# Editing an antibody Fv against an acyl carrier protein

The target was an acyl carrier protein from Kordia, possibly just one domain of it. The site lay along a helix bearing both hydrophobic and acidic side chains and continued into the following loop.

Target sequence: MNNNQNLLKEKIAKVLTEVLSRNVQPNELTNEVDLINEIGLNSLQFLEFILEVENEFDIEIDVGNLDLRYFKKYMYLEKFISECIAEK

Starting Fv: VH: EVQLVQSGPEVKKPGASIKVSCRASGYTSTSYLITWVRQAPGQGLEWMGWILPQRGITNSAQKFQGRVTMTTDTSTSTAYMEVRSLRSDDTAVYYCARMGFGGGRGYSLDYWGQGTLVTVSS VL: DIVMTQSPLSLPVTLGQPASISCRSSRGLRYYSRNTGLNWFQQRPGQSPRRLIHNVSNRASGVPDRFSGSGSRTDFTLKISRVEAEDVGVYYCMQHKRLSGTFGQGTKVEIK

Computed backbone of the complex, before any changes:
């Protein structure tokens, strides 16, 4: 796991901690973890998460058309965010 | 041009309900909220809540939970806000406003409707 | 809930002179991403509100450069460097941390 992936995971865990108002450690974000059902994002927290990700990485996400399957496994979400960052 | 056009003024009796419409045009609405704000005569602005039209996700201020319903019709790009069990202190101008996402355009009510006066009187 | 407190609530001003409006939040508005959801709106008599400033200091399109915003954490300021007659109206600060909005009480600016 390279330093860029570790930094990305750390930032995502910090965003989840703020959104959920509970500590989310980077090591909870295993490749297979379901962010909706296992980490526990409800509909409002999902929106808060997207907005804070946009702010954290200075990217725009089309939240209305976002495929929720990206949230079924952390590896999908990480890849999606990495691609948004690269495209800006 | 971005436009938010609201329904016209209404007079209602206490106990009735009101449904205000807000038709949006001039932008792609999938990543914008429609926020509802009211202003009683001579008073300040009061945030009521918002809806994300594409997903139907809503959030409202606690004082309005249980009495306010926000909906959309995406085929007509129209948001609706309904207040039930009206009281005289619900008399106000009701505004819709667009709230965007993202760094340069996010978290602010950048375009406002013209307002809808709702008068609640016996 | 976050409470936004404006000061003063009434601000009589002399044309051509500076004016300053304060807005204080009951909790810090800085998020860990360093973005602050603090905005300023102007409502001229008989009109809908319009956006002046977003994200503390970013002027909205079409807003004259005599308007500026500053501040951090809990204390924010809107300044008008030289008040003009068209600046009469009520000014509101607003925050929307966690997608939950709150307005200040408003500051009525009028020419004395």
């Amino acid at each position: 796991m390279n330093n860029n992936q570790n930094l990305l995971k750390e930032k995502i865990a910090k965003v989840l901690t703020e959104v959920l108002s509970r500590n989310v450690q980077p090591n909870e974000l295993t490749n297979e973890v379901d962010l909706i059902n296992e980490i526990g994002l409800n509909s409002l927290q999902f929106l808060e998460f997207i907005l804070e990700v946009e702010n954290e990485f200075d990217i725009e996400i089309d939240v209305g058309n976002l495929d929720l399957r990206y949230f079924k496994k952390y590896m999908y979400l990480e890849k999606f965010i990495s691609e948004c960052i690269a495209e800006k | 041009e971005v436009q938010l056009v609201q329904s016209g003024p209404e007079v209602k009796k206490p106990g009735a309900s009101i449904k205000v419409s807000c038709r949006a045009s001039g932008y792609t609405s999938t990543s914008y909220l429609i926020t509802w704000v009211r202003q009683a005569p001579g008073q300040g602005l009061e945030w009521m809540g918002w809806i994300l039209p594409q997903r139907g996700i809503t959030n409202s201020a606690q004082k309005f939970q249980g009495r306010v319903t926000m909906t959309t019709d995406t085929s007509t790009s129209t948001a609706y806000m309904e207040v039930r069990s009206l009281r005289s202190d619900d008399t106000a101008v009701y505004y819709c406003a667009r709230m965007g996402f993202g760094g340069g355009r996010g978290y602010s009510l950048d375009y406002w409707g013209q307002g809808t006066l709702v008068t609640v009187s016996s | 809930d976050i409470v936004m407190t404006q000061s003063p609530l009434s601000l009589p001003v002399t044309l051509g002179q500076p004016a300053s409006i304060s807005c204080r939040s009951s909790r810090g508005l800085r998020y860990y991403s360093r973005n602050t959801g603090l905005n300023w709106f102007q409502q001229r008599p008989g009109q809908s509100p319009r956006r002046l400033i977003h994200n503390v200091s970013n002027r909205a399109s079409g807003v004259p450069d005599r308007f500026s915003g500053s501040g951090s954490r809990t204390d924010f300021t809107l300044k008008i460097s030289r008040v003009e007659a068209e600046d009469v109206g009520v000014y509101y600060c607003m925050q929307h941390k966690r997608l939950s909005g709150t307005f200040g009480q408003g500051t009525k600016v009028e020419i004395k």

All structures and outcomes here were computed, with nothing measured in a lab. H: and L: mark the binder's heavy and light chains, and unprefixed residues belong to the target. Numbering runs sequentially along each chain rather than following an antibody scheme. Each variant was made from, and compared with, the running best, initially the starting Fv.

## H:T30V

H:T30, in CDR-H1, hydrogen-bonded to D62, touched N65 and shared a backbone hydrogen bond with G64. The variant ranked about the same and was set aside. Valine kept only the backbone bond, suggesting that the threonine hydroxyl was dispensable.

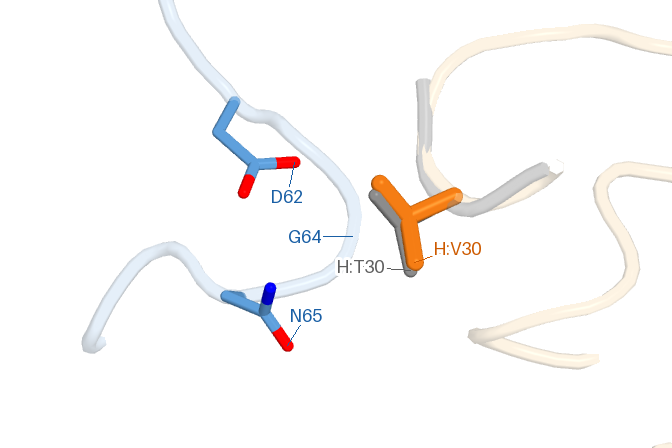
H:T30V beside D62, G64 and N65, with the old side chain gray, the new one orange and the target's residues blue. These views use one predicted model apiece and draw its polar contacts as dashes; the text follows the consensus of the predictions, so the two can differ.

## H:L52F + L:H96L

H:L52, in CDR-H2, rested against L47 and V63, while L:H96, in CDR-L3, had no lasting target contact. Predicted binding was essentially unchanged, and neither edit was kept. Phenylalanine met the same residues and L:L96 stayed out of contact, so this hydrophobic patch apparently accepted a ring as readily as leucine.

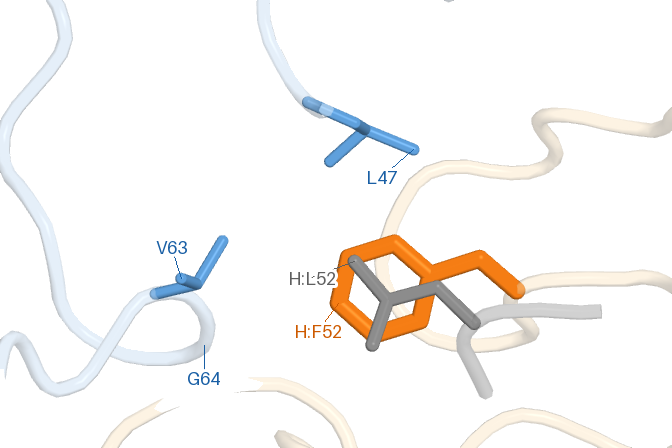
H:L52F with L47, V63 and G64.

## H:S31E + H:G103D + L:N35R + L:L99R

H:S31 hydrogen-bonded to D62 and the V63 backbone. H:G103 (CDR-H3) and L:N35 (CDR-L1) grazed N55, and L:L99 lay against L44, L47, E48 and L51. The result was a large predicted loss, with no reliable placement of the binder. Adding carboxylates near an acidic surface and pushing arginine among leucines were both plausible causes.

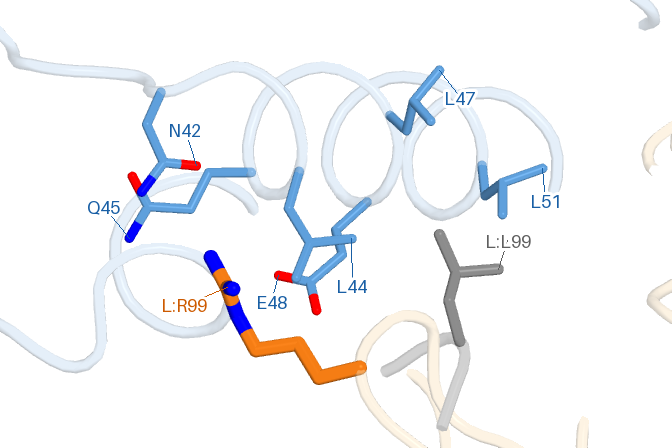
L:L99R laid onto the earlier pose, near L44, L47, E48 and L51.

## H:S31G + L:S33A

H:S31 bonded to D62 and V63, while L:S33 bonded to E52 and touched N55. This variant was predicted to bind more weakly. Glycine only brushed V63 and G64, alanine lost contact, and neighboring H:T30 lost its hydrogen bonds. Removing hydroxyls that paired with target carboxylates probably mattered, though their shares could not be separated.

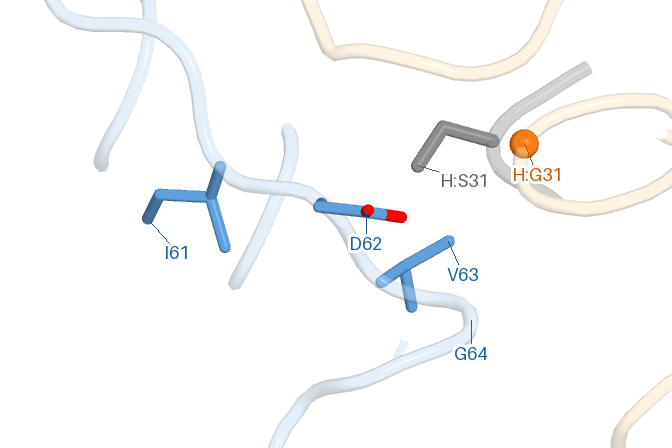
H:S31G near D62, V63 and G64.

## H:S31D + H:I57T

These edits replaced the serine bonded to D62 and an isoleucine lying against S43 and L47. By the model, the variant was far less likely to bind, and its position was uncertain. Aspartate may have repelled D62, while threonine would have offered L47 less hydrophobic surface.

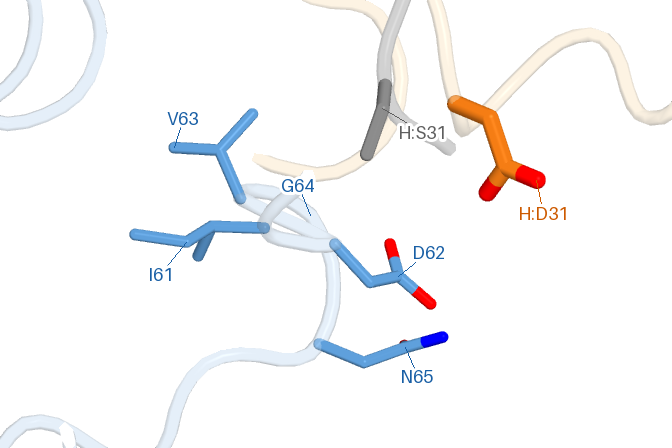
H:S31D laid onto the earlier pose, near D62, V63 and G64.

## L:Y32W

L:Y32 reached outside the main site to K14 and V15, hydrogen-bonding to the V15 backbone. The ranking hardly moved, so the starting Fv remained the running best. Tryptophan lost that bond but touched K14, V15 and E18, apparently an even trade.

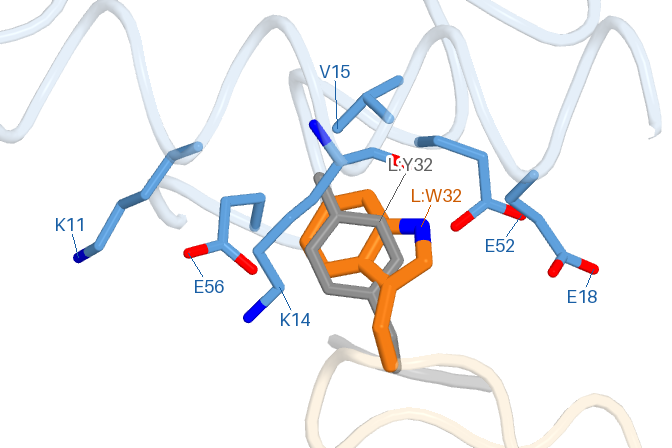
L:Y32W with K14, V15 and E18.

## H:W50V + H:L52R

H:W50 covered L44 and L47, and H:L52 covered L47 and V63. The pair was computed to be unfavorable, and no dependable pose emerged. Shrinking one side chain and charging the other probably left L47 poorly covered.

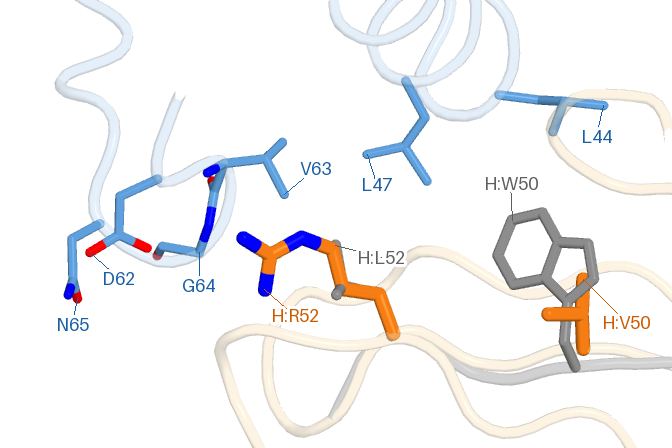
H:W50V + H:L52R laid onto the earlier pose, near L44, L47 and V63.

## H:R105G + L:Y32S

H:R105 had only a glancing contact with E60, and L:Y32 held K14 and V15. The variant ranked better and became the running best. Glycine made no stable contact, serine lay loosely by N55 and D58, and L:Y31 now rested on N55. Losing bulk may have let CDR-L1 settle against the main helix, though neither edit was tested alone.

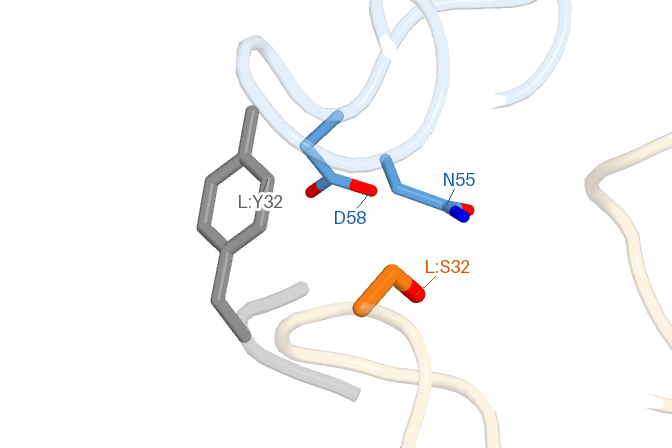
L:Y32S near N55 and D58, with the old binder laid onto the new pose.

## H:T30S + H:G100P + H:G103R

In the new running best, H:T30 touched G64 and bonded to N65, H:G100 made no lasting contact, and H:G103 skimmed E54 and E60. Together the edits gave a predicted gain and were carried forward. H:S30 bonded to D62, G64 and N65. H:R103 formed a salt bridge with D58 and a backbone bond to E54, a natural match for this acidic edge. Proline stayed off the target but may have stiffened CDR-H3. Any of the three could have contributed.

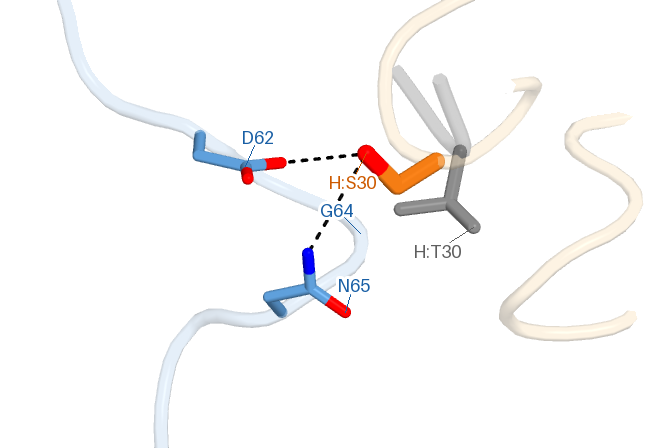
H:T30S with D62, G64 and N65.

## H:Y107M

H:Y107, in CDR-H3, lay against L51. With methionine there, the Fv was predicted to bind more tightly, and the edit was kept. The partner was still L51, so the contacts did not explain the gain. A flexible, nonpolar chain may simply have fitted the leucine better.

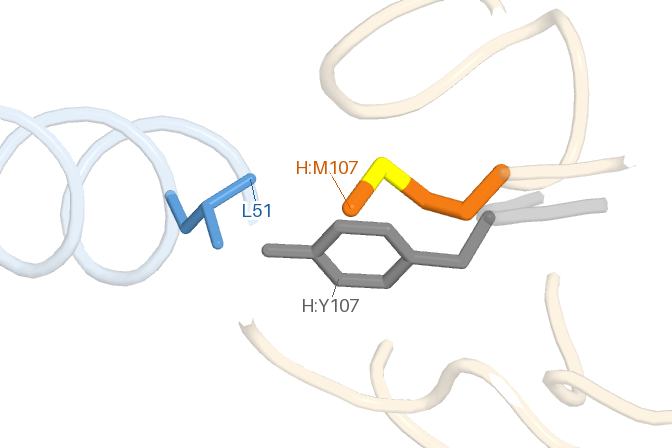
H:Y107M beside L51.

## H:R103Y + L:Y31S

H:R103 paired with D58 and bonded to E54 and I59, while L:Y31 rested on and bonded to N55. The model saw no real difference, and the running best stood. H:Y103 lay on L51, E52 and N55 and bonded to E52, whereas L:S31 only brushed E52. The new ring may have taken over from the lost one, offsetting the missing salt bridge.

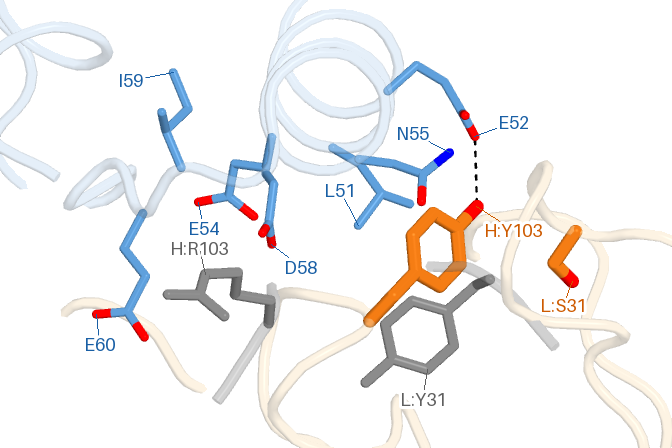
H:R103Y + L:Y31S with L51, E52, N55 and D58.

## H:L52F + H:Q54R + H:R55F + L:G37Y

H:L52 touched L47, and H:Q54 touched G64. H:R55 bonded to the backbones of V63 and L66 and leaned on L68, while L:G37 had no steady contact. The combination was computed to be favorable and became the running best.

H:R54 took over the backbone bonds, and H:F55 nestled against F46, L47 and L68. H:F52 touched L47 and V63, and L:Y37 bonded to N55. CDR-H2 thus kept its polar grip while covering more hydrophobic surface, a likely reason for the gain, although no edit was isolated.

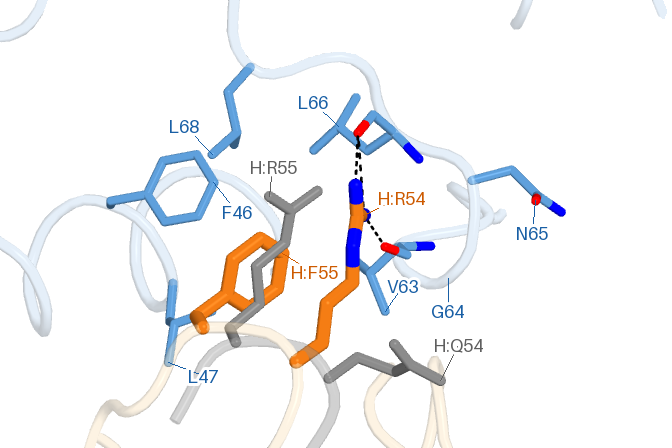
H:Q54R + H:R55F with F46, L47, V63, L66 and L68.

## H:S31G + H:F55L + H:F101Y + L:R34S

H:S31 bonded to D62 and G64, and H:F55 covered F46, L47 and L68. H:F101 sat among L47, I50, L51 and V63, while L:R34 bonded to the N55 and E56 backbones and touched D58. The variant ranked worse and was dropped. H:G31, H:L55 and L:S34 retained faint contacts at most. H:Y101 bonded to the L47 and L51 backbones, which apparently did not make up for the losses.

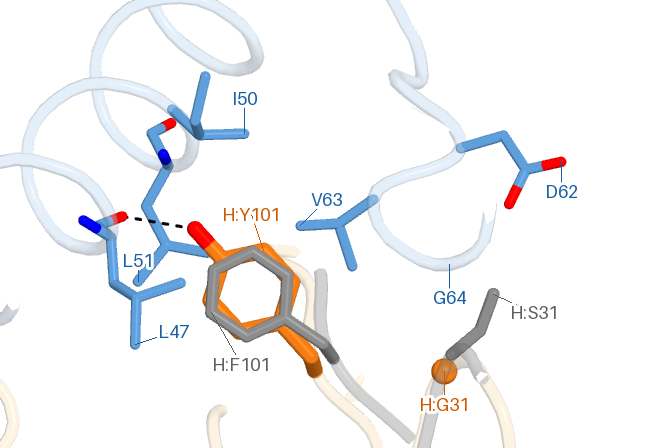
H:S31G + H:F101Y with L47, I50, L51, D62 and V63.

## H:S30T + H:M99A + H:G105Y

H:S30 touched G64, whereas H:M99 and H:G105 had no persistent target contact. A predicted loss followed. The edited positions kept those same roles, but H:S31 lost D62, H:R54 lost V63 and H:M107 lost L51. The effect was probably indirect, perhaps a change in the shape of CDR-H3.

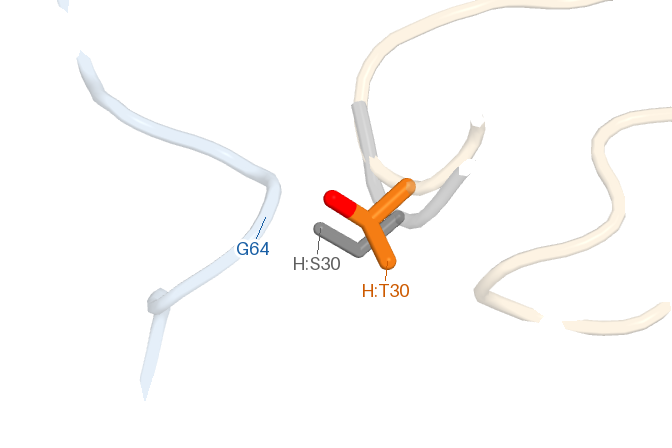
H:S30T beside G64.

## H:F55V + H:G102L

H:F55 lay on F46, L47 and L68, and H:G102 grazed L51 and E54. This variant was predicted to bind much more weakly. Valine only brushed V63, leucine added no contact, and H:R54 lost its bonds to V63 and L66. Valine was probably too short for the patch, though replacing glycine may also have strained CDR-H3.

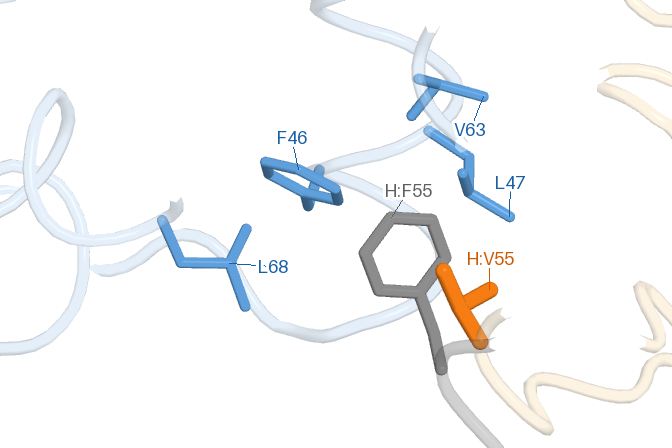
H:F55V with F46, L47, V63 and L68.

## H:F55D + H:F101Y + H:G104H + L:Y31N

H:F55 and H:F101 covered the hydrophobic face around L47. H:G104 skimmed E60, and L:Y31 lay along L51, E52 and N55. The variant ranked far worse. Aspartate lost contact, H:Y101 no longer touched I50 or L51, and asparagine made only faint contact. Histidine's new bond to E60 and tyrosine's to the L47 backbone were seemingly outweighed by the lost hydrophobic cover.

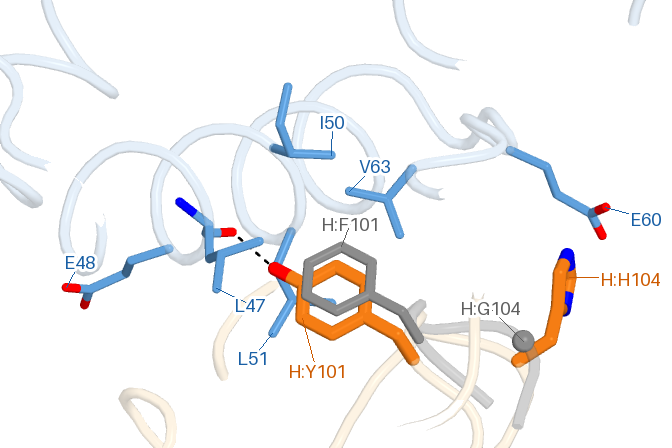
H:F101Y + H:G104H with L47, I50, L51, E60 and V63.

## H:R54Q + H:R103S + L:Y31G + L:S32Y

H:R54 bonded to the V63 and L66 backbones, and H:R103 held E54, N55, D58 and I59. L:Y31 lay along the helix, with L:S32 touching N55. By the model, the variant was less likely to bind. Glutamine kept only the V63 bond, and H:S103 bonded to E54 and N55 without a salt bridge. L:G31 lost contact, and L:Y32 reached to E18. This time no ring replaced L:Y31 on the helix, which may have contributed.

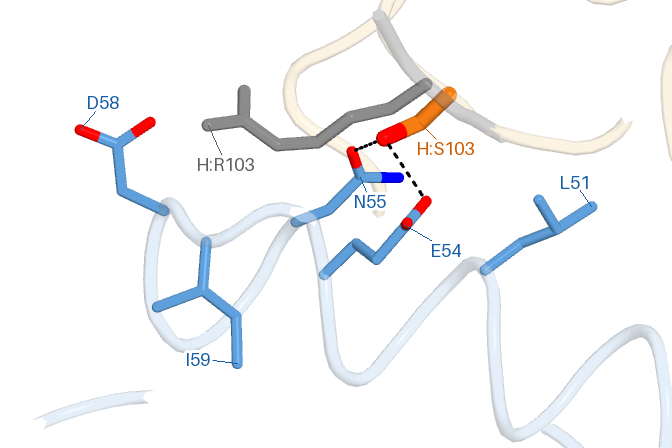
H:R103S with E54, N55, D58 and I59.

## The best design overall

The best design came from the variant that introduced H:F55. It carried H:T30S + H:L52F + H:Q54R + H:R55F + H:G100P + H:G103R + H:R105G + H:Y107M + L:Y32S + L:G37Y. It ranked far better than the start, and its interface was predicted with confidence.

Final Fv: VH: EVQLVQSGPEVKKPGASIKVSCRASGYTSSSYLITWVRQAPGQGLEWMGWIFPRFGITNSAQKFQGRVTMTTDTSTSTAYMEVRSLRSDDTAVYYCARMPFGRGGGMSLDYWGQGTLVTVSS VL: DIVMTQSPLSLPVTLGQPASISCRSSRGLRYSSRNTYLNWFQQRPGQSPRRLIHNVSNRASGVPDRFSGSGSRTDFTLKISRVEAEDVGVYYCMQHKRLSGTFGQGTKVEIK

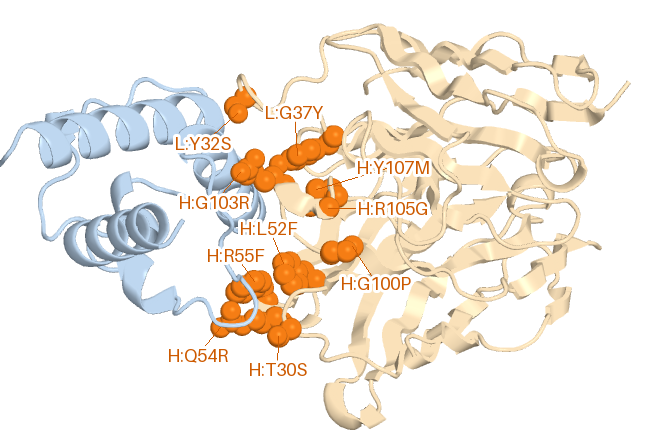
The final complex, with the target pale blue, the binder pale orange and side chains that differ from the start as orange spheres.

## What the predictions favored

The predictions favored broad hydrophobic cover over L44, F46, L47, I50, L51, V63 and L68. Aromatic rings at H:50, H:55 and H:101 supplied it, together with leucine or phenylalanine at H:52, isoleucine at H:57, methionine at H:107 and leucine at L:99.

Around that core, they favored hydrogen-bond donors: serine at H:31 for D62, arginine at H:54 for the loop backbone, and L:R34, L:N35 and L:Y37 around N55. Arginine at H:103 suited D58, and tyrosine at L:31 suited the helix, although a ring at H:103 could apparently stand in for that pair.

The changes to avoid were acidic residues or glycine at H:31, smaller side chains at H:55, and new charges against the leucine-rich face. These warnings all came from combined edits, so they describe predicted patterns rather than the effects of single residues.